Q: How does a small helical protein grip a surface where greasy side chains lie among acids and bases? It has to cover the former without stranding the latter away from water or a partner. The target is the LPS-assembly lipoprotein from Hyphomonadaceae.

Target sequence: MKKFAGLILAASTLGLSACGFTPVYSTASNASEGSIQIAQIDGYSGHVLRRELLMLLRPGLPGVENGTLSVQYEEEVNDFAVLAAGQSARVNVTGSARYELTTSRGILRGTVESNVSSAPGDLAYDDITVRRDASARAAMEAAVLITEQLQLTSEDEGAYRPIRD

Starting minibinder, 82 residues: MSKEEKYRKESERLAKRHLRILEKIKNPYLKLARERYILWKMEENPEFARQVKKLDPKIYERVAIKRYFLNPENFIYYLRRN

Backbone model:
């Protein structure tokens, strides 16, 4: 029942739906916790992006013993009028990230684009708070996209570019 | 195509894409982060939420439960308002 807020929080934190550490993934001995260093990223959104990347990449990447990730992050904020019937006006943030992971095996590069709209129907927010929330969500999604691409490519020898002489 | 039909088709396309991506994720941190993103999209776009519920009711319910776990203050405020 909803009066058991503590029970609901405990169920979430206990991870009843979470799969534990998978043997296949963990037995790949190629992943090392804390092996990925992340360069500072300027600005509020950059700090949000970096913090999220630190969390997502905490387990490391398969096939990467030590790596340094750098990210160039830009965002564009657009105010929208009503989009389709039944939608209110929204703030939209598009995040664009260019990343480079430097490892002993070479360099992984890529780009990602995130797109987040605010939820402007809540009267508890002003315009600055709404934009800040959308900006933070766009940065966090960019971190997810970067991590997803890196997990797909980290074991692919053909994806690595040579380290410059 | 009408604006409403275009909106519905785009929302359905996005919902299918996100659900397909979620199904393939094995990294538990990344899976939770993708579920959070789906929750955010459901908050932003009611038609997206409707499509997620239609396409995969079990994932819809799981994501909705995490809404309360991740934002307990909002859950408490919701109870007091209703």
């Amino acid at each position: 029942m909803k009066k058991f807020a503590g029970l609901i929080l405990a169920a979430s934190t206990l991870g009843l739906s979470a799969c534990g550490f998978t043997p296949v993934y963990s037995t790949a001995s190629n992943a090392s916790e804390g092996s990925i260093q992340i360069a500072q990223i300027d600005g509020y959104s950059g700090h949000v992006l970096r913090r999220e990347l630190l969390m997502l990449l905490r387990p490391g990447l398969p096939g990467v013993e030590n790596g340094t990730l750098s990210v160039q992050y830009e965002e564009e904020v657009n105010d929208f009028a009503v989009l389709a019937a039944g939608q209110s006006a929204r703030v939209n943030v598009t995040g664009s990230a260019r990343y480079e992971l430097t490892t002993s095996r070479g360099i992984l590069r890529g780009t990602v684009e995130s797109n987040v709209s605010s939820a402007p129907g809540d009267l508890a927010y002003d315009d600055i708070t709404v934009r800040r929330d959308a900006s933070a969500r766009a940065a966090m999604e960019a971190a997810v996209l970067i991590t997803e691409q890196l997990q797909l490519t980290s074991e692919d020898e053909g994806a690595y570019r040579p380290i410059r002489d | 195509m009408s604006k409403e039909e275009k909106y519905r088709k785009e929302s359905e396309r996005l919902a299918k894409r996100h659900l397909r991506i979620l199904e393939k994720i094995k990294n538990p941190y990344l899976k939770l982060a993708r579920e959070r993103y789906i929750l955010w999209k459901m908050e932003e776009n009611p038609e997206f939420a409707r499509q997620v519920k239609k396409l995969d009711p079990k994932i819809y319910e799981r994501v909705a439960i995490k809404r309360y776990f991740l934002n307990p203050e909002n859950f408490i405020y919701y109870l007091r308002r209703n």

A: Mainly through its second helix. Binder Tyr29, Leu30, Tyr37 and Trp40 supply packing, Arg34, Arg36 and Glu43 form salt bridges, and Lys41 and Glu44 hydrogen-bond to the backbone of a target strand. All structures and binding effects discussed here are computed, not measured. Each round alters the baseline, meaning the best design so far.

Q: The first round makes Y29L and R34N in the binder. Tyr29 rests on target Pro59, and Arg34 pairs with target Glu148. What happens?

A: The variant scores far below the start, and no reliable binding arrangement emerges. Both replacements are shorter and Asn is uncharged, so lost packing or a lost salt bridge could be responsible.

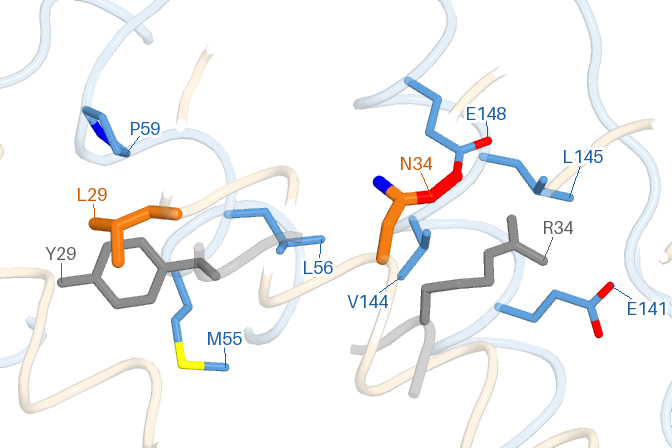
Y29L and R34N near target Pro59 and Glu148, with old side chains gray, new ones orange and target residues blue. Each close-up shows one of several predicted models, with close polar atoms joined by dashes; the description keeps to bonds found in a majority of the models.

Q: What about E44Y with F69N? Glu44 lies against target Val116 and Ser117, hydrogen-bonding to the latter's backbone and, through its own backbone, to target Arg90. Phe69 has no lasting target contact.

A: The calculation strongly disfavors the pair and cannot place the binder with confidence. A bulky neutral ring may suit the strand poorly, though changing Phe69 could also disturb the binder's fold.

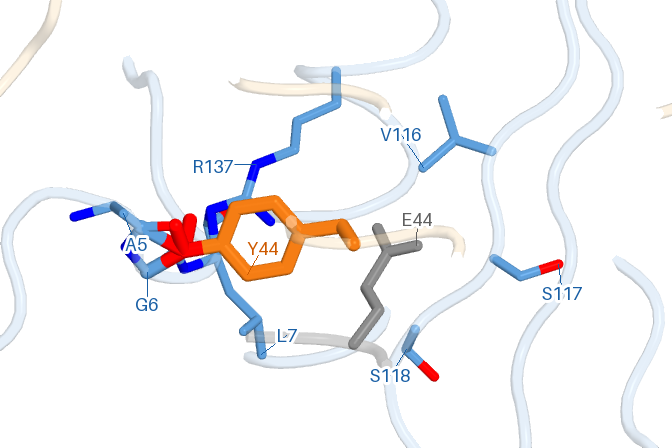
E44Y beside target Val116, Ser117 and Arg137.

Q: And E4K with E44I? Glu4 has no steady target partner, while Glu44 has those same strand contacts.

A: This is expected to be a much weaker binder, and its placement is uncertain. Isoleucine's side chain cannot hydrogen-bond, a plausible cost, although E4K may contribute.

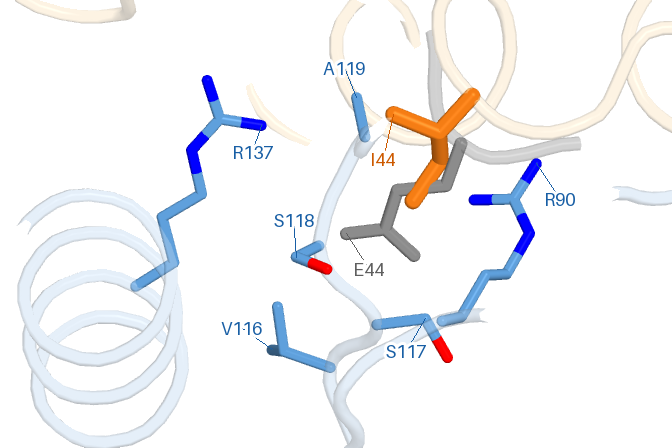
E44I with target Arg90, Val116 and Ser117.

Q: Next come E43R and F69W. Glu43 forms a salt bridge with target Arg137, and Phe69 sits outside the interface.

A: This design scores above the start and becomes the baseline. The binder shifts: Arg43 pairs with target Asp122, Glu44 picks up target Arg137, and Tyr7 meets target Ala85. Trp69 makes no steady target contact. The gain could come from the rearranged charges or from Trp69 acting within the binder.

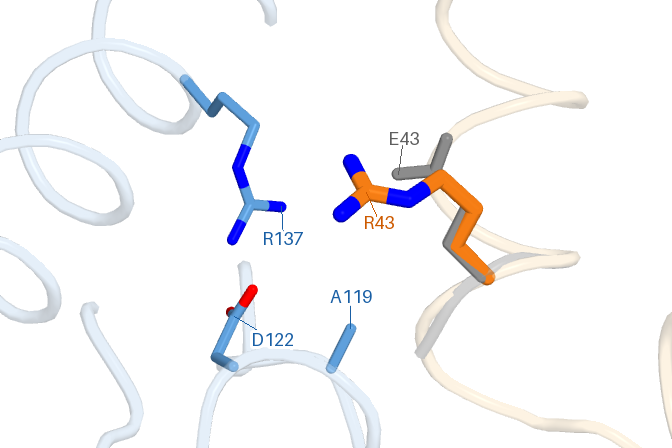
E43R with target Asp122 and Arg137.

Q: How do R34K and I76D fare? Arg34 pairs with target Glu148, and Ile76, in the fifth helix, has no regular partner.

A: The variant is predicted to bind more tightly, so both are kept. Lys34 preserves the bridge, and Asp76 adds one to target Arg58. With another shift, Asn27 hydrogen-bonds to the backbone of target Leu56, Tyr29 reaches target Met55 and Leu56, and Arg43 loses target Asp122. The new charge pair may anchor the fifth helix, but the credit cannot be divided.

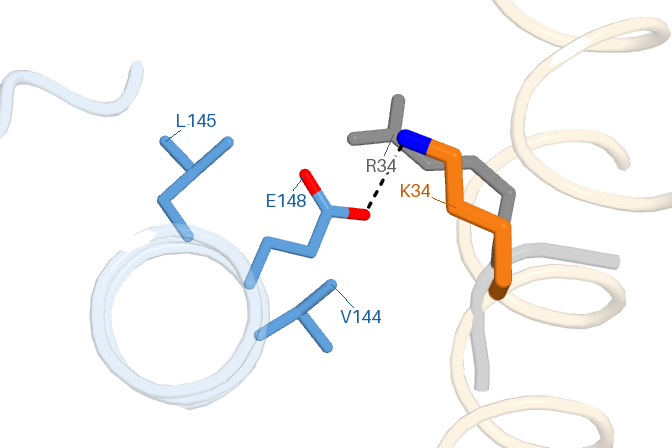
R34K near target Val144, Leu145 and Glu148.

Q: Now take K34M and R80S. Lys34 bridges to target Glu148, while Arg80 has no stable hold on the target.

A: The result is far inferior by the score, with no dependable docking. Methionine has roughly lysine's length without its charge, which suggests the charge matters, though Arg80 changes too.

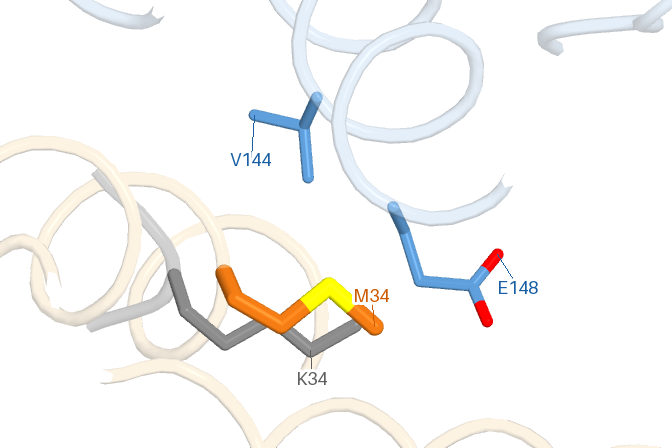
K34M beside target Val144 and Glu148.

Q: What of Y29N with A33E? Tyr29 covers target Met55, Leu56 and Pro59, and Ala33 grazes target Glu52, Leu56 and Val144.

A: Predicted binding is much weaker. The binder sits differently, and neither new residue keeps a target contact. Removing the ring probably uncovers the greasy patch, while an acid at position 33 would face nonpolar groups and another acid.

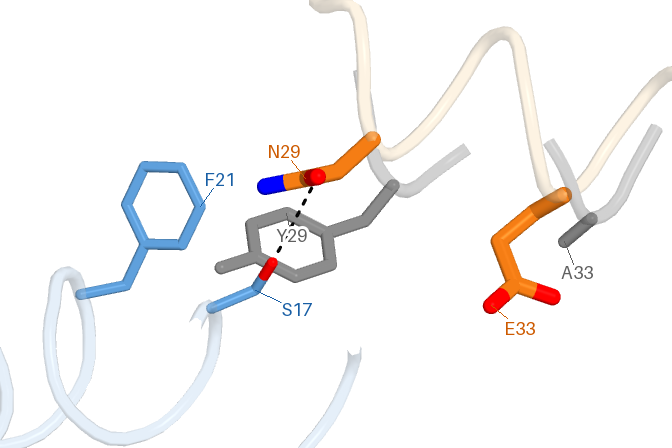
Y29N and A33E with target Ser17 and Phe21.

Q: Another round combines K41E and R80I. Lys41 bonds to the backbone of target Asn115 and pairs with target Glu141. Arg80 has no steady partner.

A: It scores far below the baseline. In a different arrangement, Glu41 hydrogen-bonds to target Ser117 and pairs with target Arg137, while Ile80 stays unengaged. Repulsion from target Glu141 may drive the move, and new contacts need not repay the loss of old ones.

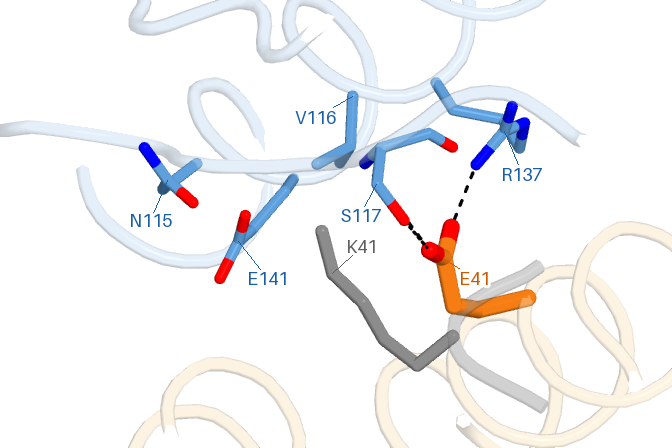
K41E among target Asn115, Ser117, Arg137 and Glu141.

Q: What does I65A do alone? Ile65, in the fourth helix, has no persistent target contact.

A: The score is essentially level, and the baseline stays. The binder shifts, but Ala65 is likewise off the interface, so bulk here seems to matter little.

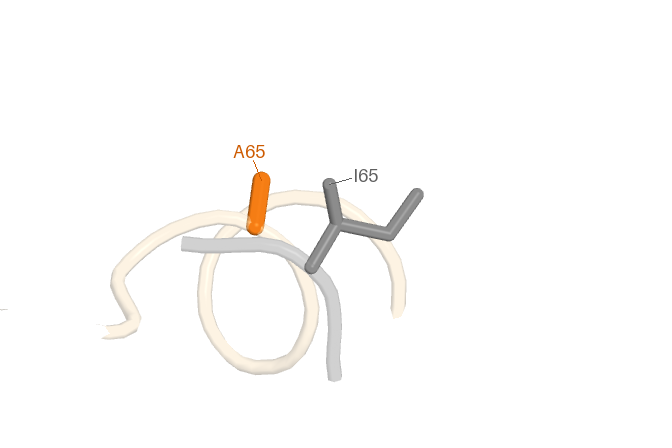
I65A, with no target residue close enough to draw.

Q: And Y7G with K34R? Tyr7 brushes target Ala85 and Gln87, and Lys34 pairs with target Glu148.

A: The calculation disfavors this pair. Arg34 retains the bridge, while Gly7 loses touch with the target. Glycine may loosen the first helix, or lysine may fit position 34 better than arginine.

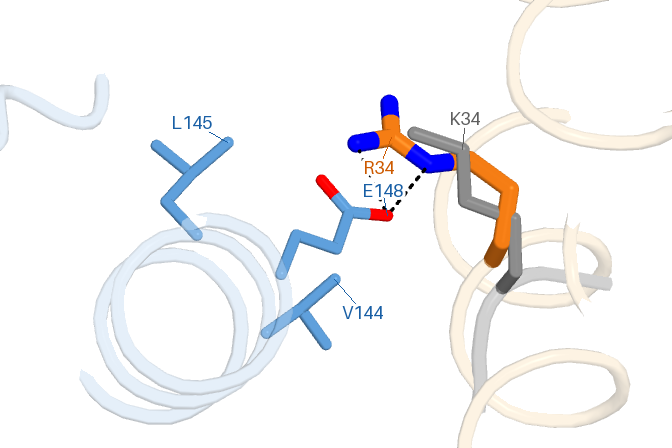
K34R near target Val144, Leu145 and Glu148.

Q: Consider K3N and E44H. Lys3 skims target Ala85 and Gly86. Glu44 holds the target strand and pairs with target Arg137, though it lies near the like charge of target Glu141.

A: A much weaker binder is expected, with no convincing placement. Histidine would ease that repulsion but probably cannot reproduce the acid's polar contacts. The share due to K3N is unknown.

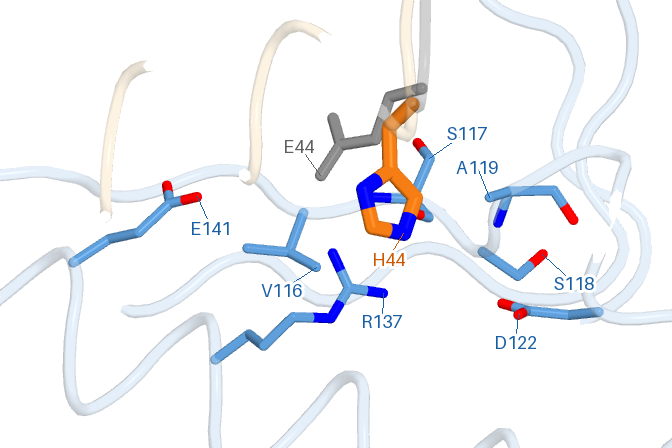
E44H with target Ser117, Arg137 and Glu141.

Q: What follows from L30V and K41V? Leu30 nestles against target Val144, Thr147 and Glu148, and Lys41 links target Asn115 and Glu141.

A: The design falls far below the baseline in score, and the complex is poorly defined. Valine is short, uncharged and less comfortable in a helix, so it could fail to reach at either site.

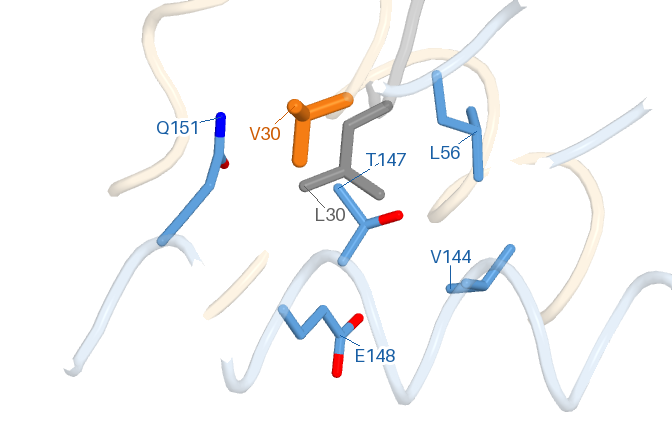
L30V facing target Val144, Thr147 and Glu148.

Q: Then E61R and A64L, both in the fourth helix? Neither old residue steadily touches the target.

A: The pair is superior by the score and joins the baseline. Neither new residue holds the target either, although binder Pro72 now settles on target Met140. An indirect effect on helix packing is possible, but the substituted residues' contacts do not explain the gain.

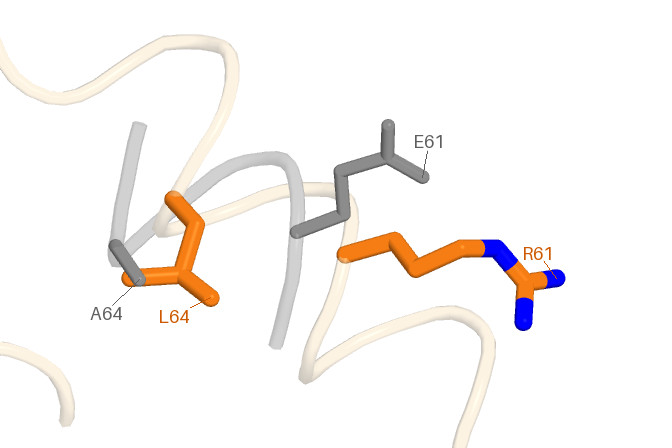
E61R and A64L, with no target residue close enough to draw.

Q: How about N27A with K41I? Asn27, in a loop, bonds to the backbone of target Leu56 and touches target Gln151. Lys41 still links target Asn115 and Glu141.

A: This variant is predicted to bind much more weakly, and no trustworthy arrangement appears. Both substitutions remove side chains that can hydrogen-bond to the target's backbone, and either loss might be decisive.

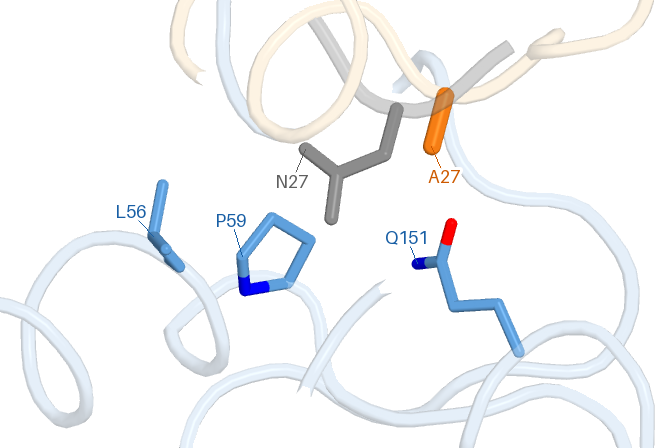
N27A near target Leu56, Pro59 and Gln151.

Q: What about E44Q by itself? Glu44 still contacts target Val116, Ser117 and Arg137.

A: It is strongly disfavored by the calculation. The binder docks differently, with Gln44 only grazing target Arg137. Glutamine is nearly the same size, so this lone substitution points to a need for the charged carboxylate.

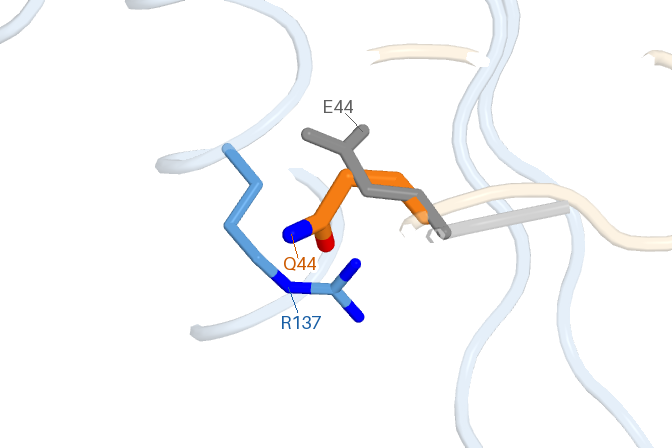
E44Q with target Arg137.

Q: And R43E, which restores the starting residue? Arg43 now only brushes target Ala119 and Pro120.

A: The calculation favors it, and it is carried forward. Glu43 takes over target Arg137 from Glu44, Tyr37 gains target Leu145, and Tyr7 leaves target Ala85. Arg43 had already lost its salt bridge, so an acid probably makes better use of the position in this setting.

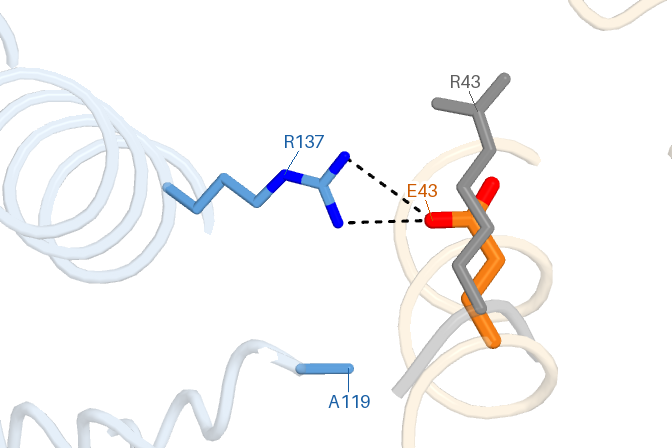
R43E beside target Ala119 and Arg137.

Q: What happens with Y29W and E44R? Tyr29 lies across target Met55, Leu56, Arg58 and Pro59, hydrogen-bonding to that arginine. Glu44 holds target Val116 and Ser117.

A: The variant is far inferior by the score and cannot be placed reliably. Arg44 would put a positive charge near target Arg137, and tryptophan may fit the tyrosine's site poorly. Either could account for it.

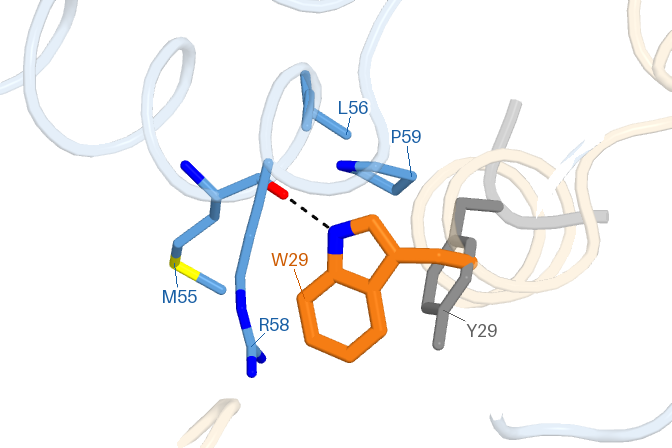
Y29W against target Met55, Leu56, Arg58 and Pro59.

Q: Which design comes out best overall?

A: The one carrying R34K, E61R, A64L, F69W and I76D, with position 43 back to glutamate. It scores far above the start, and its interface is predicted with confidence.

Final sequence: MSKEEKYRKESERLAKRHLRILEKIKNPYLKLAKERYILWKMEENPEFARQVKKLDPKIYRRVLIKRYWLNPENFDYYLRRN

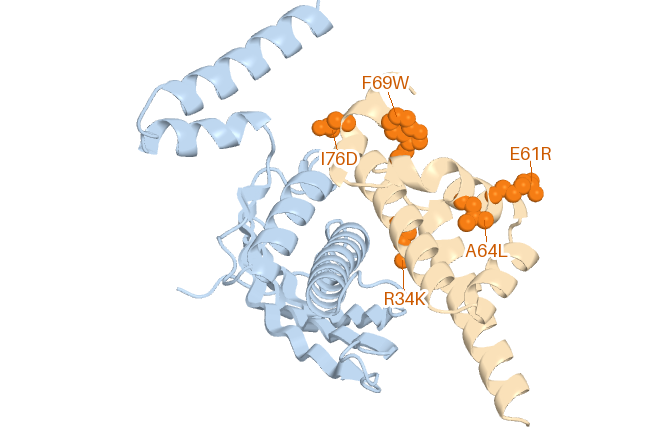
The whole final complex, target pale blue and binder pale orange, with side chains that differ from the start as orange spheres.

Q: So what does this target want from a binder?

A: The predictions favor a helix with large packing residues bordered by matched charges. Binder Tyr29 covers the patch around target Met55 and Pro59, Leu30 meets target Val144, Tyr37 meets target Glu141 and Leu145, and Trp40 lies over target Arg137 and Met140. Binder Pro72 and Phe75 add cover on target Met55.

Around these, the favored design sets Lys34 against target Glu148, Arg36 against target Glu52 and Lys41 against target Glu141, with Glu43 facing target Arg137 and Asp76 facing target Arg58. Binder Asn27, Lys41 and Glu44 hydrogen-bond to the target's backbone. The case is clearest for acids at 43 and 44, where substitutions are made singly. Elsewhere it rests on paired substitutions or, for Arg36, Tyr37, Trp40, Pro72 and Phe75, on modelled contacts alone.

The predictions argue against replacing Glu44, even with glutamine. Less directly, they disfavor removing the positive charge at binder positions 34 or 41, or shrinking Asn27, Tyr29 or Leu30.